Side-chain swaps in an antibody Fv against a putative pre-16S rRNA nuclease

The target is the putative pre-16S rRNA nuclease of Mycoplasmopsis pulmonis: MAKVMRKIALDLGTKSCGFAISDPISNSFAIPLENFFFEENNFKKVINKLKHYEKKYEFDTIILGYPLRMTGTRSERSIMVEEFEKLLRKTFSQRIVLVDERLSTVKAKAMLKETNISQSKIKEKKDSMAAALLLNYYLNNFLGVR

The starting Fv, with VH and VL each numbered sequentially: VH: QVQLQESGPGLVKPSETLSLTCTVSGFIVSANIWHWVRQAPGKGLEWLGVIVLGEYTEYNTPFTSRLTISVDTSKNQFSLKLSSVTAADTAVYYCARDYFYYFDHWGQGTLVTVSS VL: EIVLTQSPDFQSVTPKEKVTITCRASQSVGITIHWYQQKPDQSPKLLIKHTSTLESGIPSRFSGSGSGTDFTLTINSLEAEDAATYYCQQNNDFRATFGQGTKLEIK

Here is the predicted structure of the unmutated complex.
Amino acid sequence: MAKVMRKIALDLGTKSCGFAISDPISNSFAIPLENFFFEENNFKKVINKLKHYEKKYEFDTIILGYPLRMTGTRSERSIMVEEFEKLLRKTFSQRIVLVDERLSTVKAKAMLKETNISQSKIKEKKDSMAAALLLNYYLNNFLGVR
Amino acid sequence: QVQLQESGPGLVKPSETLSLTCTVSGFIVSANIWHWVRQAPGKGLEWLGVIVLGEYTEYNTPFTSRLTISVDTSKNQFSLKLSSVTAADTAVYYCARDYFYYFDHWGQGTLVTVSS
Amino acid sequence: EIVLTQSPDFQSVTPKEKVTITCRASQSVGITIHWYQQKPDQSPKLLIKHTSTLESGIPSRFSGSGSGTDFTLTINSLEAEDAATYYCQQNNDFRATFGQGTKLEIK
Repeated sequence: MAKVMRKIALDLGTKSCGFAISDPISNSFAIPLENFFFEENNFKKVINKLKHYEKKYEFDTIILGYPLRMTGTRSERSIMVEEFEKLLRKTFSQRIVLVDERLSTVKAKAMLKETNISQSKIKEKKDSMAAALLLNYYLNNFLGVR
Repeated sequence: QVQLQESGPGLVKPSETLSLTCTVSGFIVSANIWHWVRQAPGKGLEWLGVIVLGEYTEYNTPFTSRLTISVDTSKNQFSLKLSSVTAADTAVYYCARDYFYYFDHWGQGTLVTVSS
Repeated sequence: EIVLTQSPDFQSVTPKEKVTITCRASQSVGITIHWYQQKPDQSPKLLIKHTSTLESGIPSRFSGSGSGTDFTLTINSLEAEDAATYYCQQNNDFRATFGQGTKLEIK
């Protein structure tokens, strides 16, 4: 019995965006798709990439990591994401859900405490997994409730 | 329905280990973010630490040598252990869920008295 | 460490009056300040999240404002049941801190 409308998650940065999609059978776990790179702040390329995924996969929900500022000002990162969210809502009919961006960095923070490795090197290796962490959090907390 | 419930001994002797458990219903412990907070009698709220997704922990600086937070996924619980306690550790202890930076659910609190 | 300093520590107020409580952060926290109400022998209760968003079920006489380092909780037309201790909180990078609290009593 096929029935599953999938969920796609984005971990948006100024020069890159991580993508992940839920499994096609039960929405039980996240599958990393891609670390997509683009020219700084050229978010229309991210929209076009998501349109490509819309043609390839059936998904009804777009999960977007939302950076509530912990160390920076609201005017920088949160404005960036809020403007991107508006562009998403203009372009796509799918449901858009904001998720705690702190979760995308959990593994990176754990590694920094253990090995004293720079955050940029850890992020290089783990960018595709950040969106998957956000999506897994969504799947575990919201999908069991209608 | 969501419920957080602290449990453990109400009296602990100085130098021993304070051990508390938060039993959770309505959420999966290993898929969420959980904090411990305490409040000494007549005093304000003091953050102790957090466990994130059953794995990552952060502890308030004065407690880093004495505090351990852990999860038990089979019982859907998370726990606090605070070693080498003194009278200064007498407080009401709360567990809480972190959702999108704020604490949306709190346990009812349990008083722990450190006394010989 | 981000230190939150509330003012005043204590205030005795007349019903129906406006009450203002301030919270000052030692460094910028953007808009990630949350406010909790605690009545005697009770757990803290979330009032306002992210500076100004009222939690579901909280009366509209409560409001919040601010950004960066300076934040305000306002109770417009105080009611008797609002006698409590109020705490501001930040929770950047999973490391929470609370203000020292503001106790409100009714005259």

All structures and binding outcomes here are computed predictions, and none has been measured.

Q: VH Ile28 only grazes target Asn140, and VL Gly30 grazes target Gly72. What follows from VH I28P with VL G30D?

A: Predicted binding is improved, and this candidate becomes the running best. In a shifted pose, VL Asp30 forms salt bridges with target Arg74 and Arg77, while VH Pro28 has no steady contact. Charge pairing may help, though neither swap is isolated.

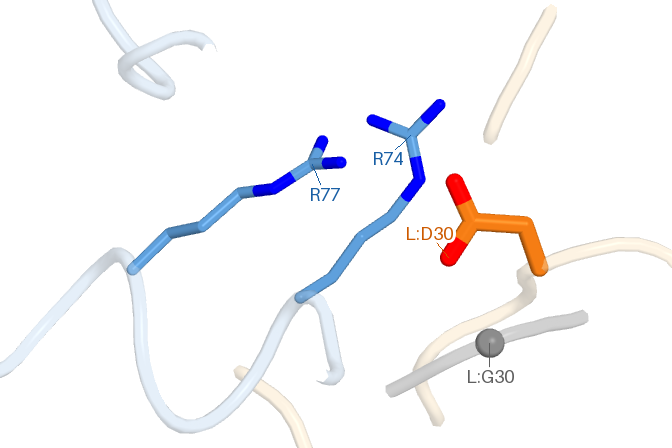
VL G30D by target Arg74 and Arg77, with the old binder overlaid on the new pose (old side chain gray, new orange, target blue). These views use one predicted model apiece and draw its polar contacts as dashes; only those that persist from model to model count as bonds in the text.

Q: VH Phe100 rests against target Tyr66, Leu98, Val99 and Asp100, and VL His50 hydrogen-bonds to target Tyr66 and Ser75. How do VH F100V and VL H50S fare?

A: The pair is predicted to be damaging and is dropped. No reliable pose emerges, but the smaller side chains plausibly leave a largely nonpolar patch uncovered.

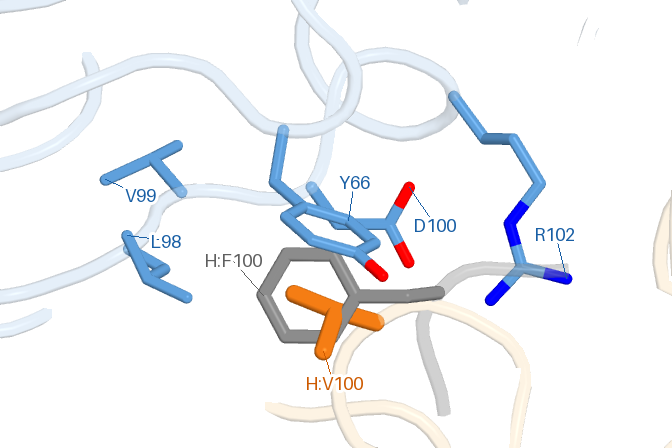
VH F100V by target Tyr66, Leu98, Val99, Asp100 and Arg102.

Q: VH Tyr56 touches target Val106, and VH Asp98 pairs with target Arg102 while lying near target Asp100. What about VH Y56I with VH D98Q?

A: Predicted binding is greatly reduced, so the running best stays. The candidate cannot be placed with confidence. Losing the salt bridge may outweigh any relief from like-charge repulsion, or the missing ring may matter.

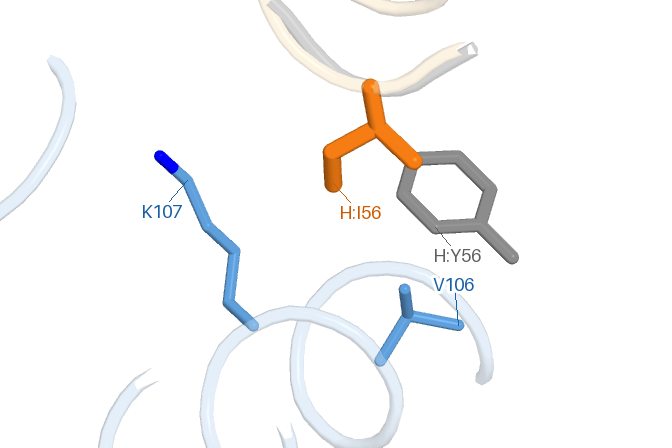
VH Y56I by target Val106 and Lys107, old binder overlaid on the new pose.

Q: VH Ala31 brushes target Tyr137 and Asn141, and VH Asn32 has no steady partner. What do VH A31G and N32F do?

A: They are predicted to be advantageous, and both are kept. The VH Gly31 backbone hydrogen-bonds to target Tyr137, and VH Phe32 settles against target Leu103, Leu143 and Gly144. Burying a ring among leucines is a likely gain, and glycine's flexibility may contribute.

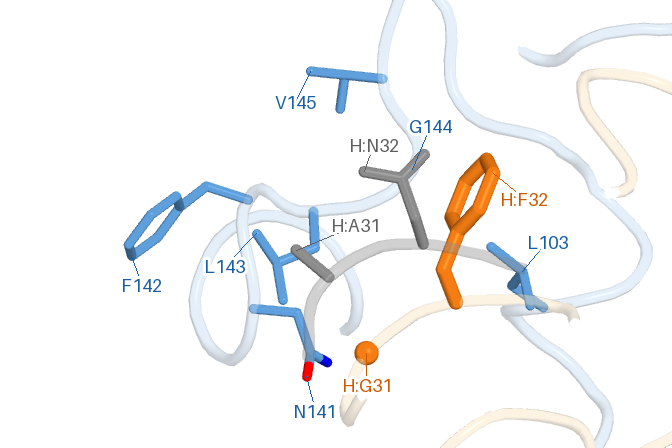
VH A31G and N32F by target Leu103 and Asn141 through Val145.

Q: VH Phe100 now also reaches target Gly144, Val145 and Arg146, while VL His50 still meets target Tyr66. What comes of VH F100N with VL H50S?

A: This candidate is predicted to be severely damaging and is discarded. It has no dependable pose. Both candidates with VL H50S lose ground, and the larger loss here suggests that polar asparagine suits the patch even less than valine, although the backgrounds differ.

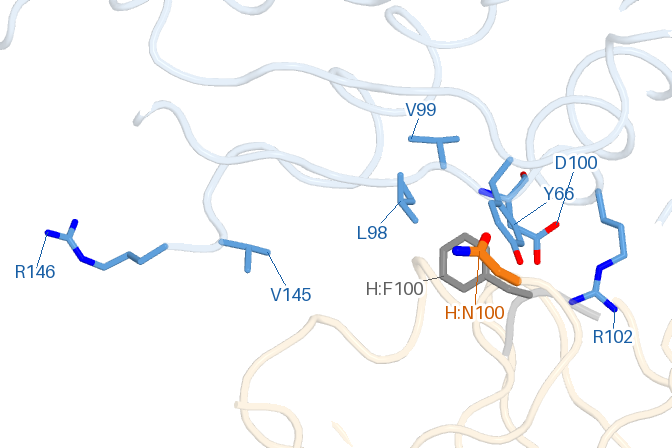
VH F100N by target Tyr66, Leu98, Val99, Asp100, Val145 and Arg146.

Q: VH Phe32 lies against target Leu103 and Leu143, the VH Thr57 backbone hydrogen-bonds to target Lys113, and VH Asp98 pairs with target Arg102. How about VH F32Q, T57W and D98E?

A: Predicted binding is reduced, and none is kept. The pose shifts, with VH Trp57 against target Lys113 and VH Glu98 retaining the salt bridge. VH Gln32 finds no steady partner, so lost nonpolar packing is a plausible cause.

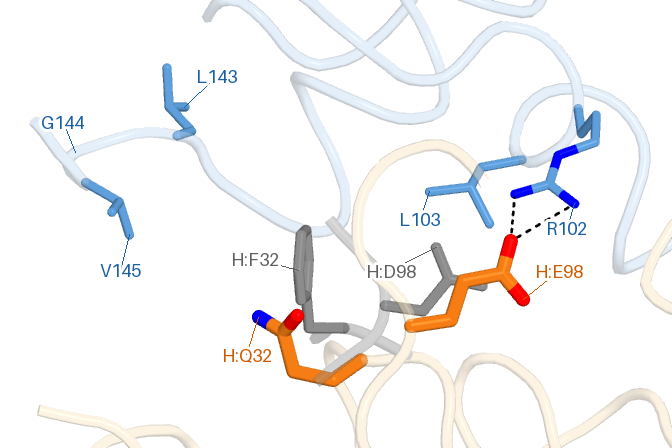
VH F32Q and D98E by target Arg102, Leu103 and Leu143 through Val145.

Q: VL Asp30 contacts target Thr73, Arg74 and Arg77, and VL Asn91 grazes target Arg102. What is the effect of VL D30L with N91E?

A: Predicted binding is essentially unchanged, and the running best stands. VL Leu30 lies along target Arg74 and Arg77, and VL Glu91 forms a salt bridge with target Arg102. Either these offset the lost bridge to target Arg77, or that bridge adds little.

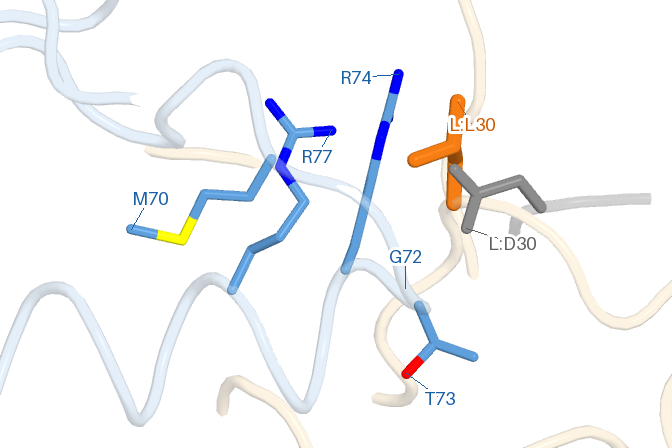
VL D30L by target Met70, Gly72, Thr73, Arg74 and Arg77.

Q: VH Phe32 covers target Leu103 and Leu143, and VL Asp30 pairs with target Arg77. What if VH F32N and VL D30G restore the starting residues?

A: Predicted binding is probably reduced, and the candidate is set aside. In a shifted pose, VL Gly30 makes a backbone hydrogen bond with target Met70. VH Asn32 has no steady contact, which again suggests a cost to removing the ring.

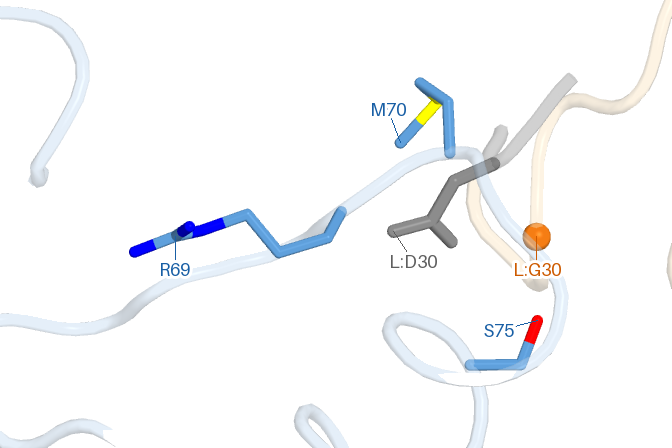
VL D30G by target Arg69, Met70 and Ser75, old binder overlaid on the new pose.

Q: With those same contacts at VH Phe32 and VL Asp30, and VL Asn91 grazing target Arg102, how do VH F32Y, VL D30G and VL N91T fare?

A: The trio is predicted to be advantageous and gives a new running best. VH Tyr32 keeps the packing with target Leu103, Leu143 and Gly144, while VL Gly30 and Thr91 make only glancing contacts. The VL Asp93 backbone gains a hydrogen bond to target Arg102. VL Asp30 thus appears dispensable here, but the contacts do not clearly explain the gain.

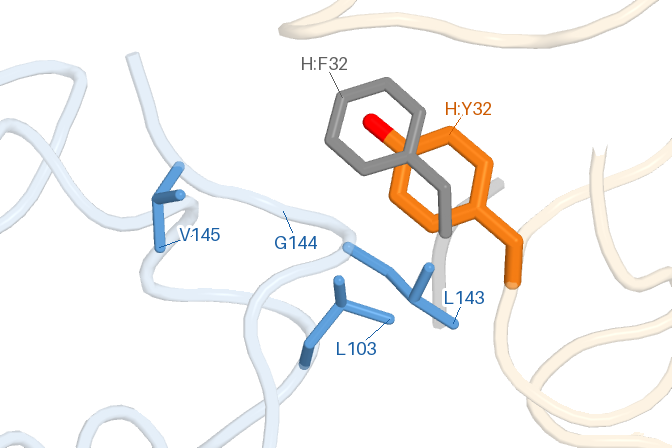
VH F32Y by target Leu103, Leu143, Gly144 and Val145.

Q: VL Val29 has no steady contact, and VL Phe94 leans on target Arg102 and Val106. What do VL V29Q and F94D bring?

A: Predicted binding is reduced, so both are dropped. VL Gln29 remains unengaged, and VL Asp94 forms a salt bridge with target Arg102. The pose shifts, parting VH Tyr32 from target Leu103. A charge pair may be a poor substitute for the ring's packing.

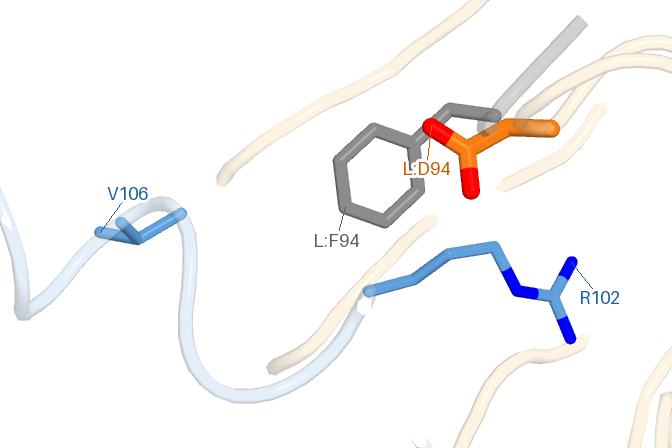
VL F94D by target Arg102 and Val106.

Q: VH Gly31 brushes target Tyr137 and Leu143, VL Thr91 brushes target Arg102, and VL Ala96 has no steady partner. What about VH G31A with VL T91I and A96W?

A: Together they are predicted to be damaging and are not kept. All three new residues touch the target only lightly, and VH Phe27, Pro28 and Tyr32 lose target Leu143. The added bulk may push the Fv out of position.

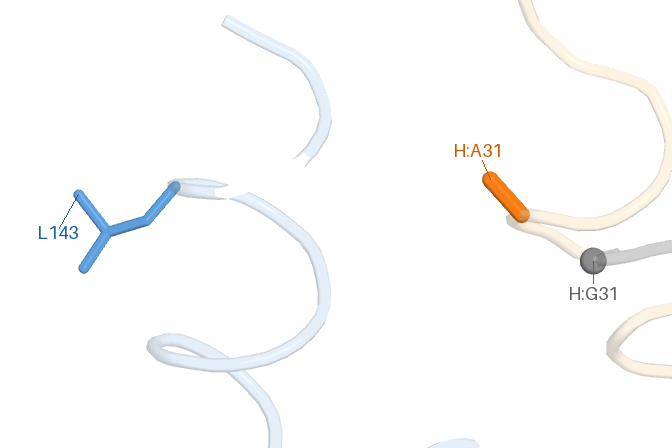
VH G31A by target Leu143.

Q: VH Tyr102 grazes target Arg146, and VL Phe94 covers target Arg102 and Val106. What happens with VH Y102A and VL F94Y?

A: The running best holds, because predicted binding is reduced. VH Ala102 has no steady contact, while VL Tyr94 keeps the packing and hydrogen-bonds to the backbone of target Arg102. The pose shifts, however, and lost VH contacts with target Leu103 and Leu143 may outweigh that bond. Either swap could be responsible.

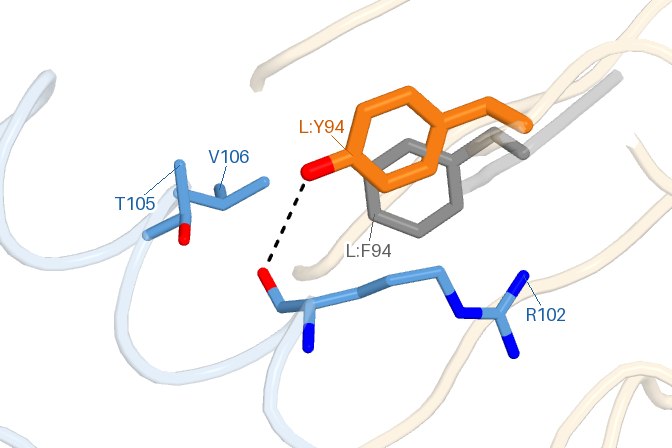
VL F94Y by target Arg102, Thr105 and Val106.

Q: VH Tyr99 hydrogen-bonds to the backbone of target Val145, while VH Gly31 and VL Thr91 have only their light contacts. How do VH G31A, VH Y99E and VL T91I fare?

A: These swaps are predicted to be damaging and are left behind. The VH Ala31 backbone hydrogen-bonds to target Tyr137, VL Ile91 stays marginal, and VH Glu99 just reaches target Asp100, a like charge. The lost bond to target Val145 and a shift away from target Leu143 may both contribute.

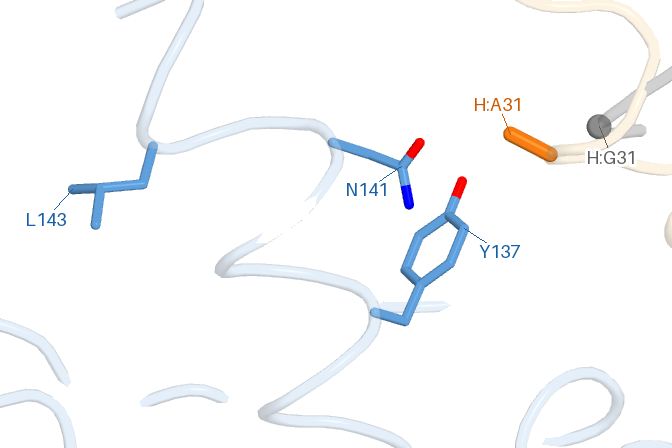
VH G31A by target Tyr137, Asn141 and Leu143.

Q: VH Pro28 sits on target Leu143, and VH Ile33 on target Leu103. What follows from VH P28Y with I33Y?

A: Predicted binding is reduced, and neither swap is kept. In a different pose, VH Tyr28 meets target Arg95 and Arg146, and VH Tyr33 meets target Asp100 and Arg102. Both make hydrogen bonds, but the larger rings may not fit where the compact residues met the leucines.

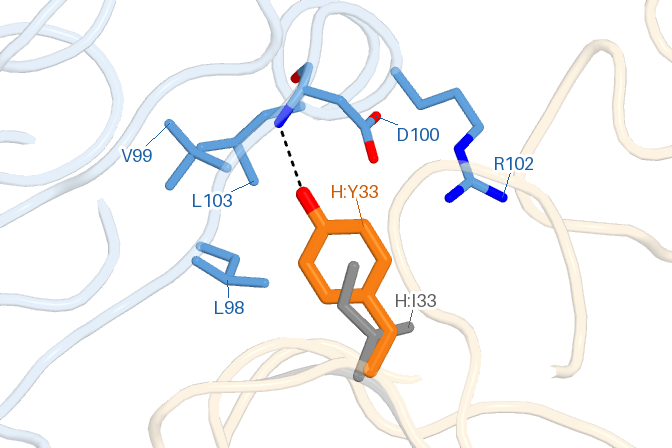
VH I33Y by target Leu98, Val99, Asp100, Arg102 and Leu103, old binder overlaid on the new pose.

The overall best carries VH I28P, A31G and N32Y plus VL N91T, with VL Gly30 restored. Its predicted binding is greatly improved over the start, and its interface is modelled with moderate confidence.

Its sequence: VH: QVQLQESGPGLVKPSETLSLTCTVSGFPVSGYIWHWVRQAPGKGLEWLGVIVLGEYTEYNTPFTSRLTISVDTSKNQFSLKLSSVTAADTAVYYCARDYFYYFDHWGQGTLVTVSS VL: EIVLTQSPDFQSVTPKEKVTITCRASQSVGITIHWYQQKPDQSPKLLIKHTSTLESGIPSRFSGSGSGTDFTLTINSLEAEDAATYYCQQTNDFRATFGQGTKLEIK

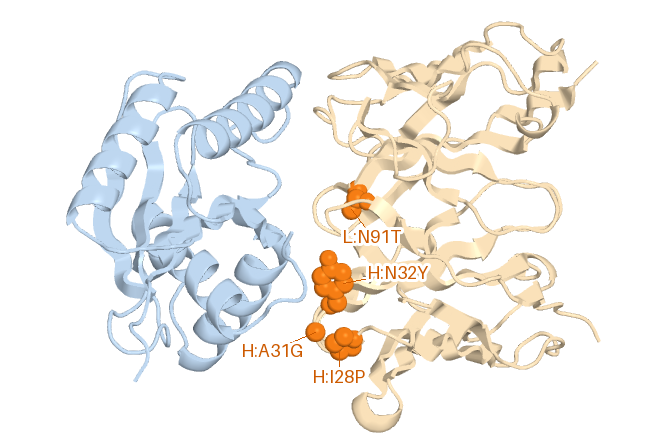
The final complex, target pale blue and binder pale orange, with side chains that differ from the start as orange spheres.

The predictions favor aromatic and nonpolar side chains on this target's hydrophobic patches. They favor phenylalanine at VH 100, against target Tyr66, Leu98 and Val99, and tyrosine or phenylalanine at VH 32, against target Leu103 and Leu143. Compact VH Pro28, Gly31 and Ile33 accompany that ring. Around target Arg102, they favor keeping the acid at VH 98 and phenylalanine at VL 94. VL His50 and VH Tyr99 supply hydrogen bonds worth retaining, whereas VL 30 appears permissive.

The predictions disfavor trading these rings for small or polar residues, or adding bulk that may dislodge the binder from the target leucines, even when new polar contacts form. Because every candidate combines swaps, each single-position preference remains an inference.